The target is a MarR family DNA-binding transcriptional regulator from Bacillales: MNEHNKNELLDIWLTLTHFQSKINDELEQALQEQFDLSLKEFYVLNFISQTEEKKLRLQQLQDMVGLSQSAISRLVGRMEAKNCGALQRHICEDDRRGVYTCITELGEKKLQKALVTFNEVLQSALLKDGLKSELQALIQKL

The starting minibinder, and first template, is: SLSPEDRERAKIFASLAQFFLLVLKAEGVVDEEFARWLQEAIVKFFDRIIEYGYEELKKEVDELKRVEDPSEFAEAAEKLLEKYKEVDEKYR

This is the structural model for those sequences.
Amino acid sequence: MNEHNKNELLDIWLTLTHFQSKINDELEQALQEQFDLSLKEFYVLNFISQTEEKKLRLQQLQDMVGLSQSAISRLVGRMEAKNCGALQRHICEDDRRGVYTCITELGEKKLQKALVTFNEVLQSALLKDGLKSELQALIQKL
Amino acid sequence: SLSPEDRERAKIFASLAQFFLLVLKAEGVVDEEFARWLQEAIVKFFDRIIEYGYEELKKEVDELKRVEDPSEFAEAAEKLLEKYKEVDEKYR
Repeated sequence: MNEHNKNELLDIWLTLTHFQSKINDELEQALQEQFDLSLKEFYVLNFISQTEEKKLRLQQLQDMVGLSQSAISRLVGRMEAKNCGALQRHICEDDRRGVYTCITELGEKKLQKALVTFNEVLQSALLKDGLKSELQALIQKL
Repeated sequence: SLSPEDRERAKIFASLAQFFLLVLKAEGVVDEEFARWLQEAIVKFFDRIIEYGYEELKKEVDELKRVEDPSEFAEAAEKLLEKYKEVDEKYR
């Protein structure tokens, strides 16, 4: 059996994790600089905006973003408290299912502008010449 | 039958296929040599997935190998990745 069976999967996984981390860092930097949004905050706005009613319960957001209950609660609380008006929590008395997190009209506008930046940065990151060389080197290991 | 180890190995190659496909879609037809290389790599990743036990995908992978146009290839590869996910859920 040759050397690639010993550490091949680890090397491949680390390489994929490296690509993802680099791209995520570029996305977060641009969103933070231009919109004062972390990547997770951007995802929260996007997930809520994708719903028909423009609202989600905290547990739905927890599952979709992949954060603990305490982490997602703090994230949403900070987004509401920034007083940018992007999110608002309210109780639905008729539903009696508790509290929903809703995206506001200001949040939708912020999201639409942030989406443009997100897509531009992502496309630029995927088209960098260095990435081609890195992908070719990865395949040599296979 | 699929071992847990083979499922994890297949996941890595499915992740590679998805990432290379994202790059292929971003490149479009700008660099034909690189686009062809990406297509060949994606096919190799699916061949590895089949080798790990996902033989239900073989017909679609064989069909993918015959697609030359990058846009048609990308559509077919996306459908194949979705089928991989459906098949993998059965082994949960």

Nothing here has been assayed; all structures and effects on binding are a model's predictions.

Is the L16D mutant worth synthesizing for tighter binding?

Result: No, it is predicted to bind far worse. Leu16, on the binder's first helix, rests against target Ile12 and Leu16. With aspartate there, the model finds no reliable pose, probably because burying a charge among nonpolar side chains is costly.

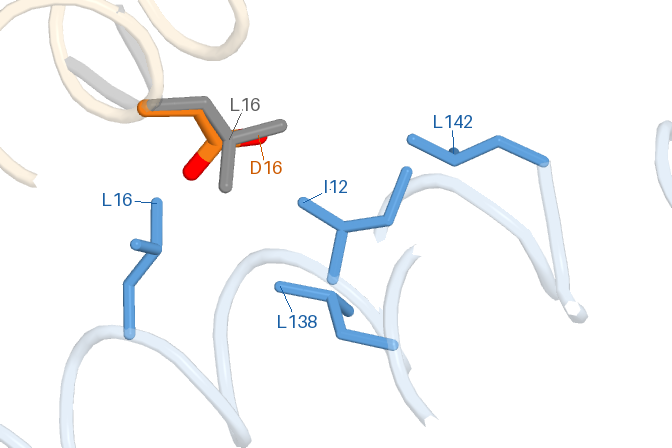
L16D laid onto the template's pose, with the old side chain gray, the new one orange and target Ile12, Leu16, Leu138 and Leu142 blue. Dashes in these pictures mark polar contacts in a single prediction; the text follows the consensus of the predictions, so the two can differ.

Is F13E a gain-of-affinity mutation?

Result: No, predicted affinity falls. Binder Phe13 touches target Leu142, and the mutant cannot be placed with confidence. Glutamate is presumably a poor partner for that leucine.

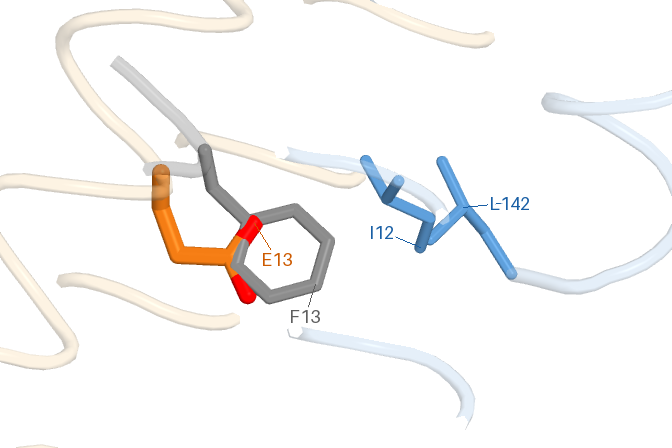
F13E with target Ile12 and Leu142.

Is R9K predicted to strengthen or weaken binding?

Result: Neither; predicted binding stays about the same, and the template keeps Arg9. Both long, positive side chains lean on target Leu9, suggesting that either hydrocarbon stem serves. Binder Ile12 loses target Ile12 at no evident cost.

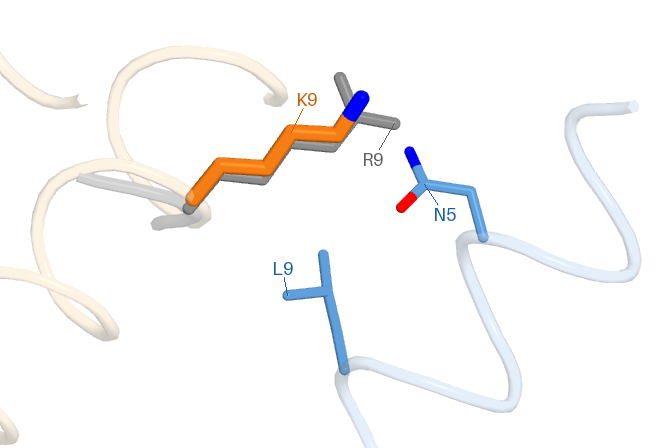
R9K with target Asn5 and Leu9.

If the goal is tighter binding, is F19Y worth making?

Result: No, it is expected to bind worse. Binder Phe19 nestles among target Phe19, Ile23, Leu126, Leu131 and Leu135, whereas the mutant's placement is uncertain. The added hydroxyl may lack room or a hydrogen-bond partner in this oily pocket.

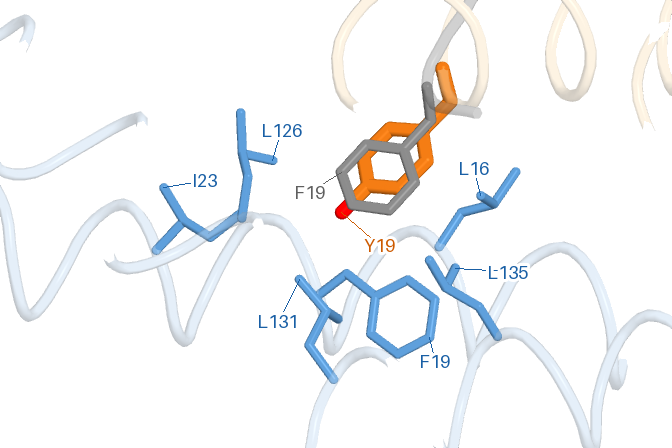
F19Y with target Phe19, Ile23, Leu126, Leu131 and Leu135.

Do F13V, W37F and A41V together bring a gain in affinity?

Result: No, computed affinity drops. In the template, Phe13 meets target Leu142, Trp37 on the second helix covers target Leu135, Gln136 and Ile139, and Ala41 has no steady partner. The mutant has no dependable pose. Shrinking two aromatic side chains may sacrifice packing, but no single mutation can be blamed.

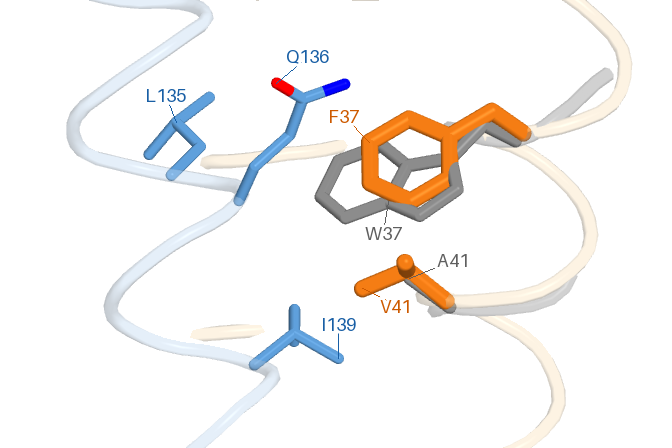
W37F and A41V laid onto the template's pose, with target Leu135, Gln136 and Ile139.

Should F34Y be expected to strengthen or weaken binding?

Result: It is predicted to strengthen it, and this mutant becomes the template. Either ring, on the binder's second helix, lies against target Lys132, while binder Val23 loses target Leu135. A hydroxyl may suit the polar surroundings of a lysine, though the contacts do not explain the gain.

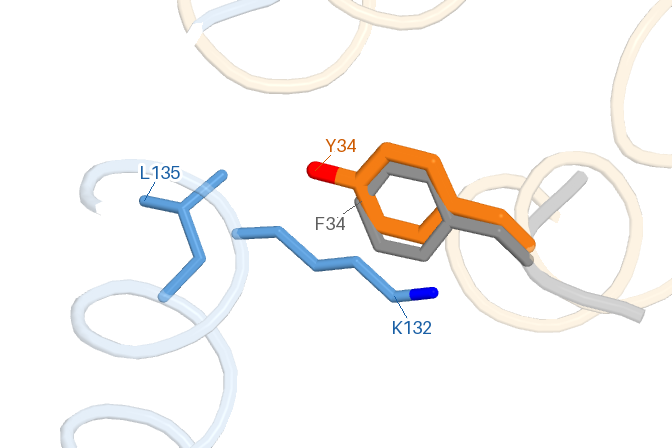
F34Y with target Lys132 and Leu135.

Would F19L be worth synthesizing to tighten binding?

Result: No, modelled binding is far weaker. Leucine keeps target Phe19 but gives up target Ile23, Leu126, Leu131 and Leu135. Binder Val23 picks up target Leu126 without making good the loss. The pocket seems to need the reach of a phenyl ring.

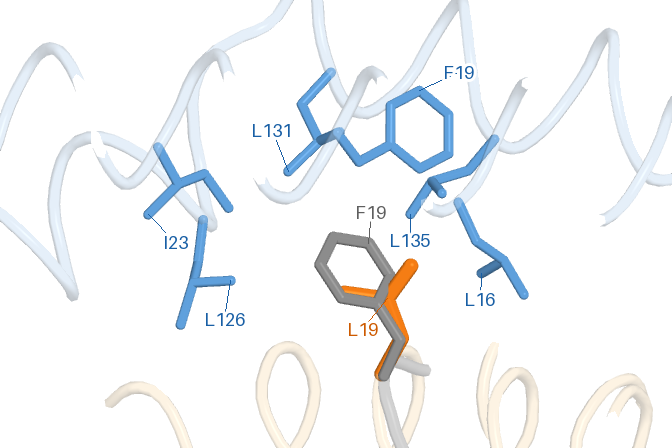
F19L with target Phe19, Ile23, Leu126, Leu131 and Leu135.

Does I12W raise affinity?

Result: No, predicted affinity falls sharply. Binder Ile12 fits against target Leu9 and Ile12, and no convincing complex emerges with tryptophan. Its indole is probably too bulky for the space.

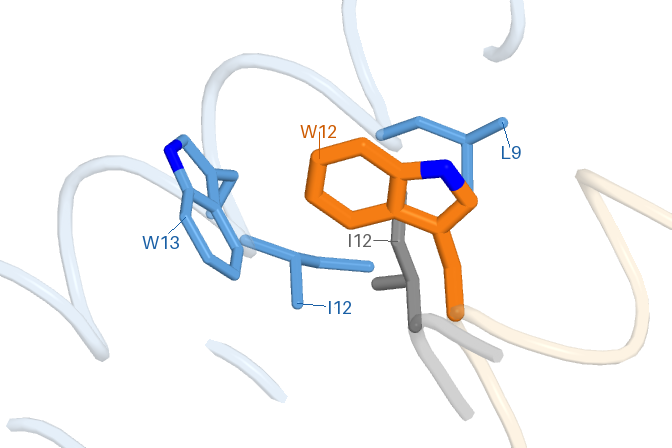
I12W with target Leu9, Ile12 and Trp13.

Does the model predict stronger or weaker binding for S15E?

Result: Predicted binding is stronger, so S15E joins F34Y in the template. Binder Ser15 only grazes target Leu16, whereas glutamate lies against target Trp13. The longer side chain plausibly adds packing while leaving its charge in water.

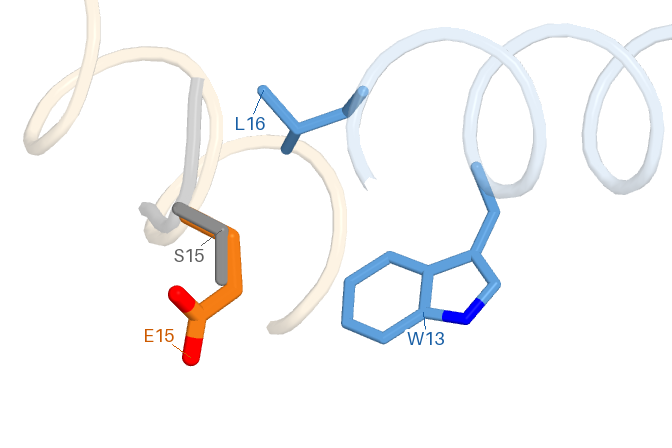
S15E with target Trp13 and Leu16.

Is F20V worth making for a tighter complex?

Result: Yes, it is predicted to bind better and enters the template. Binder Phe20 contacts target Leu135 and Ile139; valine keeps only Leu135. However, binder Ala41 now reaches target Ile139, binder Phe13 gains target Ile12, and binder Lys44 hydrogen-bonds to the backbone of target Leu142. Binder Leu16 and Phe19 lose target Leu16 and Leu135, respectively. The smaller residue may let the helices settle into a better overall fit.

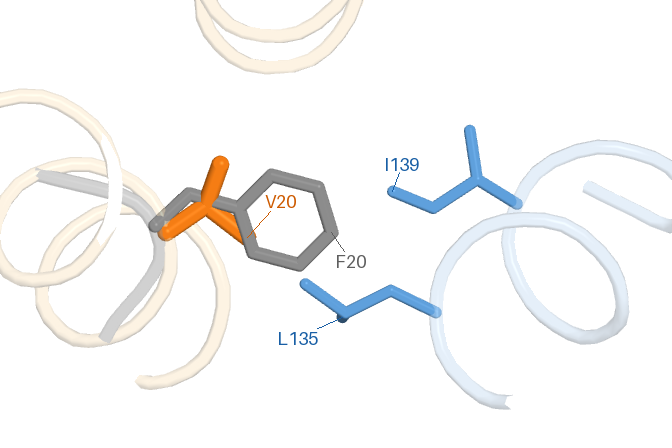
F20V with target Leu135 and Ile139.

On this template, is F13E a gain-of-affinity mutation?

Result: No, computed affinity is much lower. Binder Phe13 now sits against target Glu8 and Ile12, and glutamate holds neither. Binder Arg48 trades its salt bridge with target Glu8 for contact with target Leu142, while binder Leu16 regains target Leu16. Lost nonpolar packing would fit both F13E results, and repulsion from target Glu8 may add to it here.

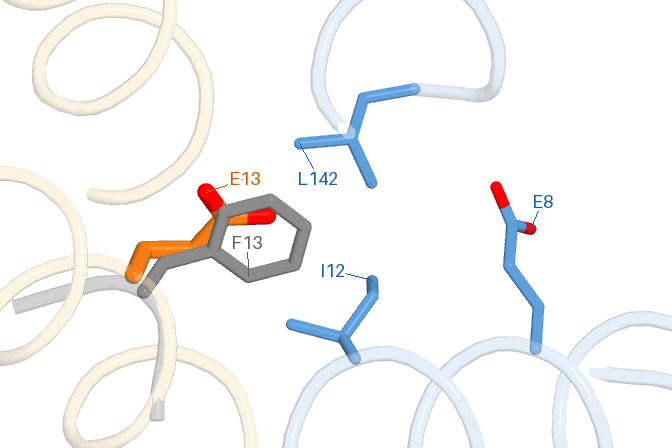
F13E with target Glu8, Ile12 and Leu142.

Is Y34R predicted to strengthen or weaken binding?

Result: It is predicted to weaken it greatly. Like tyrosine, arginine touches target Lys132, but it sets one positive charge beside another, and binder Asp31 loses its salt bridge to that lysine. Repulsion is the likely cause.

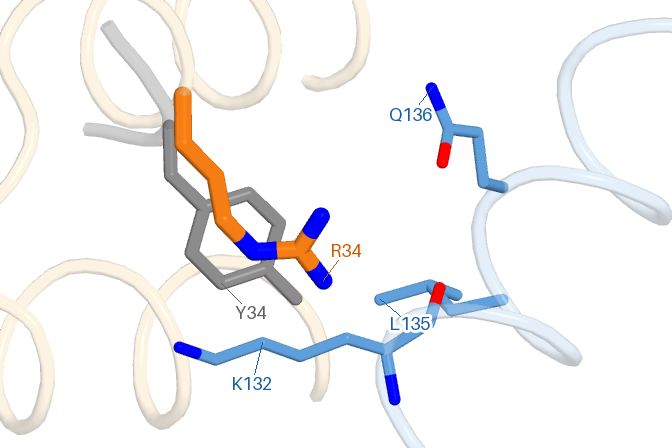
Y34R with target Lys132, Leu135 and Gln136.

Does L22E merit synthesis if tighter binding is the aim?

Result: Probably not; predicted binding looks unchanged, and the template keeps Leu22. That leucine rests on target Leu126, which glutamate merely brushes. The contact seems to matter little, perhaps because it lies at the rim, where a charge can face water.

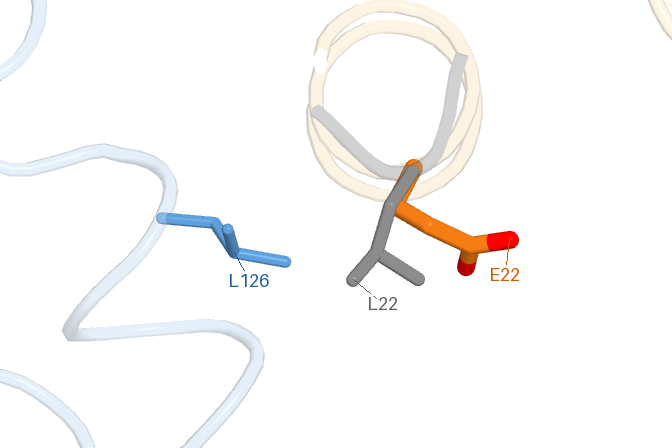
L22E with target Leu126.

Does combining F13R, L22I and V23W improve affinity?

Result: No, modelled affinity drops steeply, and no trustworthy pose remains. In the template, Phe13 contacts target Glu8 and Ile12, Leu22 contacts target Leu126, and Val23 skims target Leu126, Leu127 and Leu131. Losing the ring at binder position 13 or crowding position 23 could be responsible, but the effects cannot be separated.

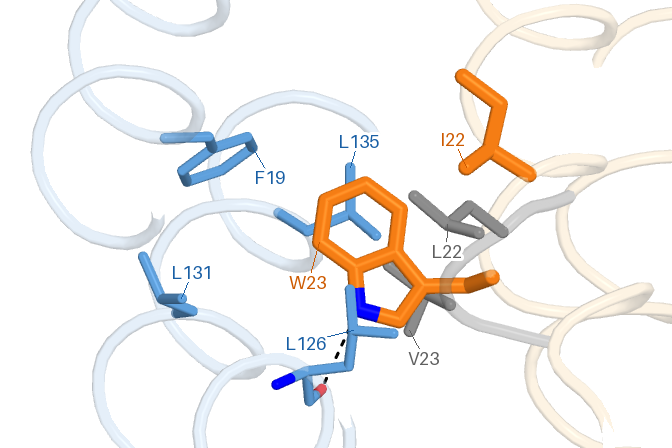
V23W and L22I with target Phe19, Leu126, Leu131 and Leu135.

Are E8L, R9A and W37F together expected to strengthen or weaken binding?

Result: They are predicted to strengthen it, and all enter the template. Binder position 8 has no steady target contact before or after, and binder Ala9 retains target Leu9. Binder Phe37 keeps tryptophan's contacts with target Gln136 and Ile139 and adds Gln140. Binder Phe13, Leu16 and Val23 gain target Leu9, Leu16 and Leu135, respectively, while binder Lys44 stops packing against target Leu142. Smaller side chains may allow closer seating, but the credit belongs to the set.

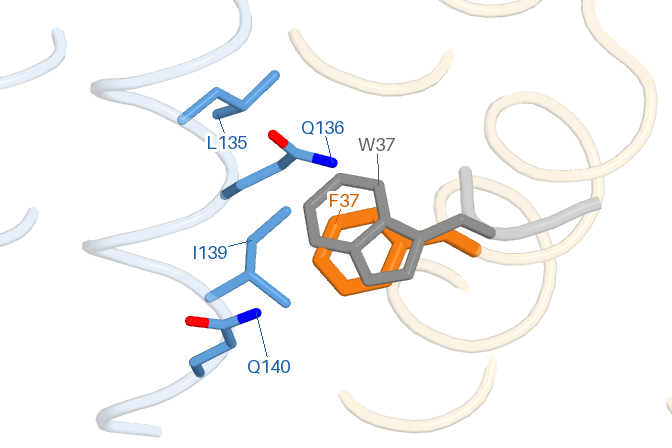
W37F with target Leu135, Gln136, Ile139 and Gln140.

Is the L24P mutant worth synthesizing for higher affinity?

Result: No, it is expected to bind far worse. Neither residue at binder position 24 steadily touches the target, yet binder Val23 and Ala26 lose target Leu135 and Leu126, respectively. Proline lacks the backbone NH that a helix needs and probably distorts this stretch.

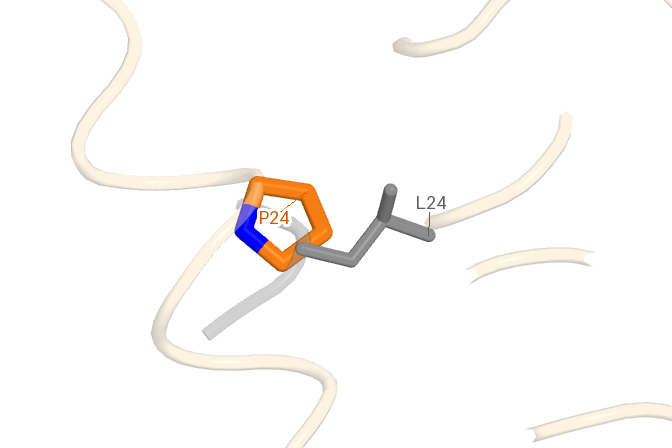
L24P, with no target residue near enough to be drawn.

The best design carries E8L, R9A, S15E, F20V, F34Y and W37F, has a confidently modelled interface, and is predicted to bind far better than the start: SLSPEDRLAAKIFAELAQFVLLVLKAEGVVDEEYARFLQEAIVKFFDRIIEYGYEELKKEVDELKRVEDPSEFAEAAEKLLEKYKEVDEKYR

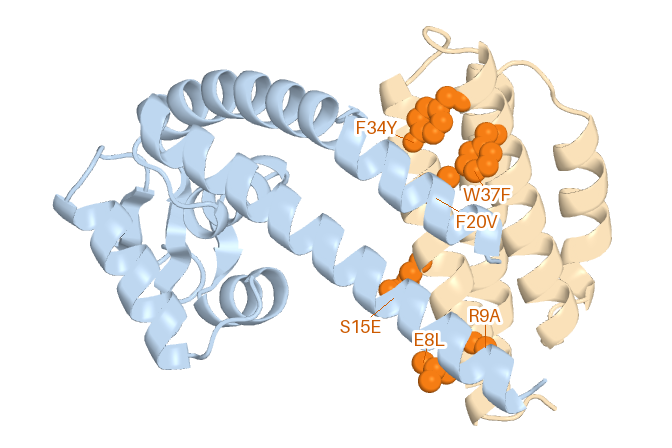
The final complex, with the target pale blue, the binder pale orange and side chains that differ from the start as orange spheres.

Against this target, the predictions favor a nonpolar face on the binder's first helix. Binder Ile12, Phe13 and Leu16 cover the patch formed by target Leu9, Ile12 and Leu16. Binder Phe19 fits among target Leu16, Phe19, Ile23 and Leu126, where neither tyrosine nor leucine does as well. Valine is preferred to phenylalanine at binder position 20, and glutamate to serine at 15, while 9 and 22 tolerate the changes tried.

On the second helix, the predictions favor Tyr34 beside target Lys132, and the best design sets Phe37, Ala41 and Phe45 around target Ile139. Polar links complete the modelled interface: binder Asp31 and Arg48 form salt bridges with target Lys132 and Glu8, and binder Lys44 bonds to the backbone of target Leu142. In the binder, the predictions argue against negative charge at 13 or 16, positive charge at 34, tryptophan's bulk at 12, and proline within the first helix at 24.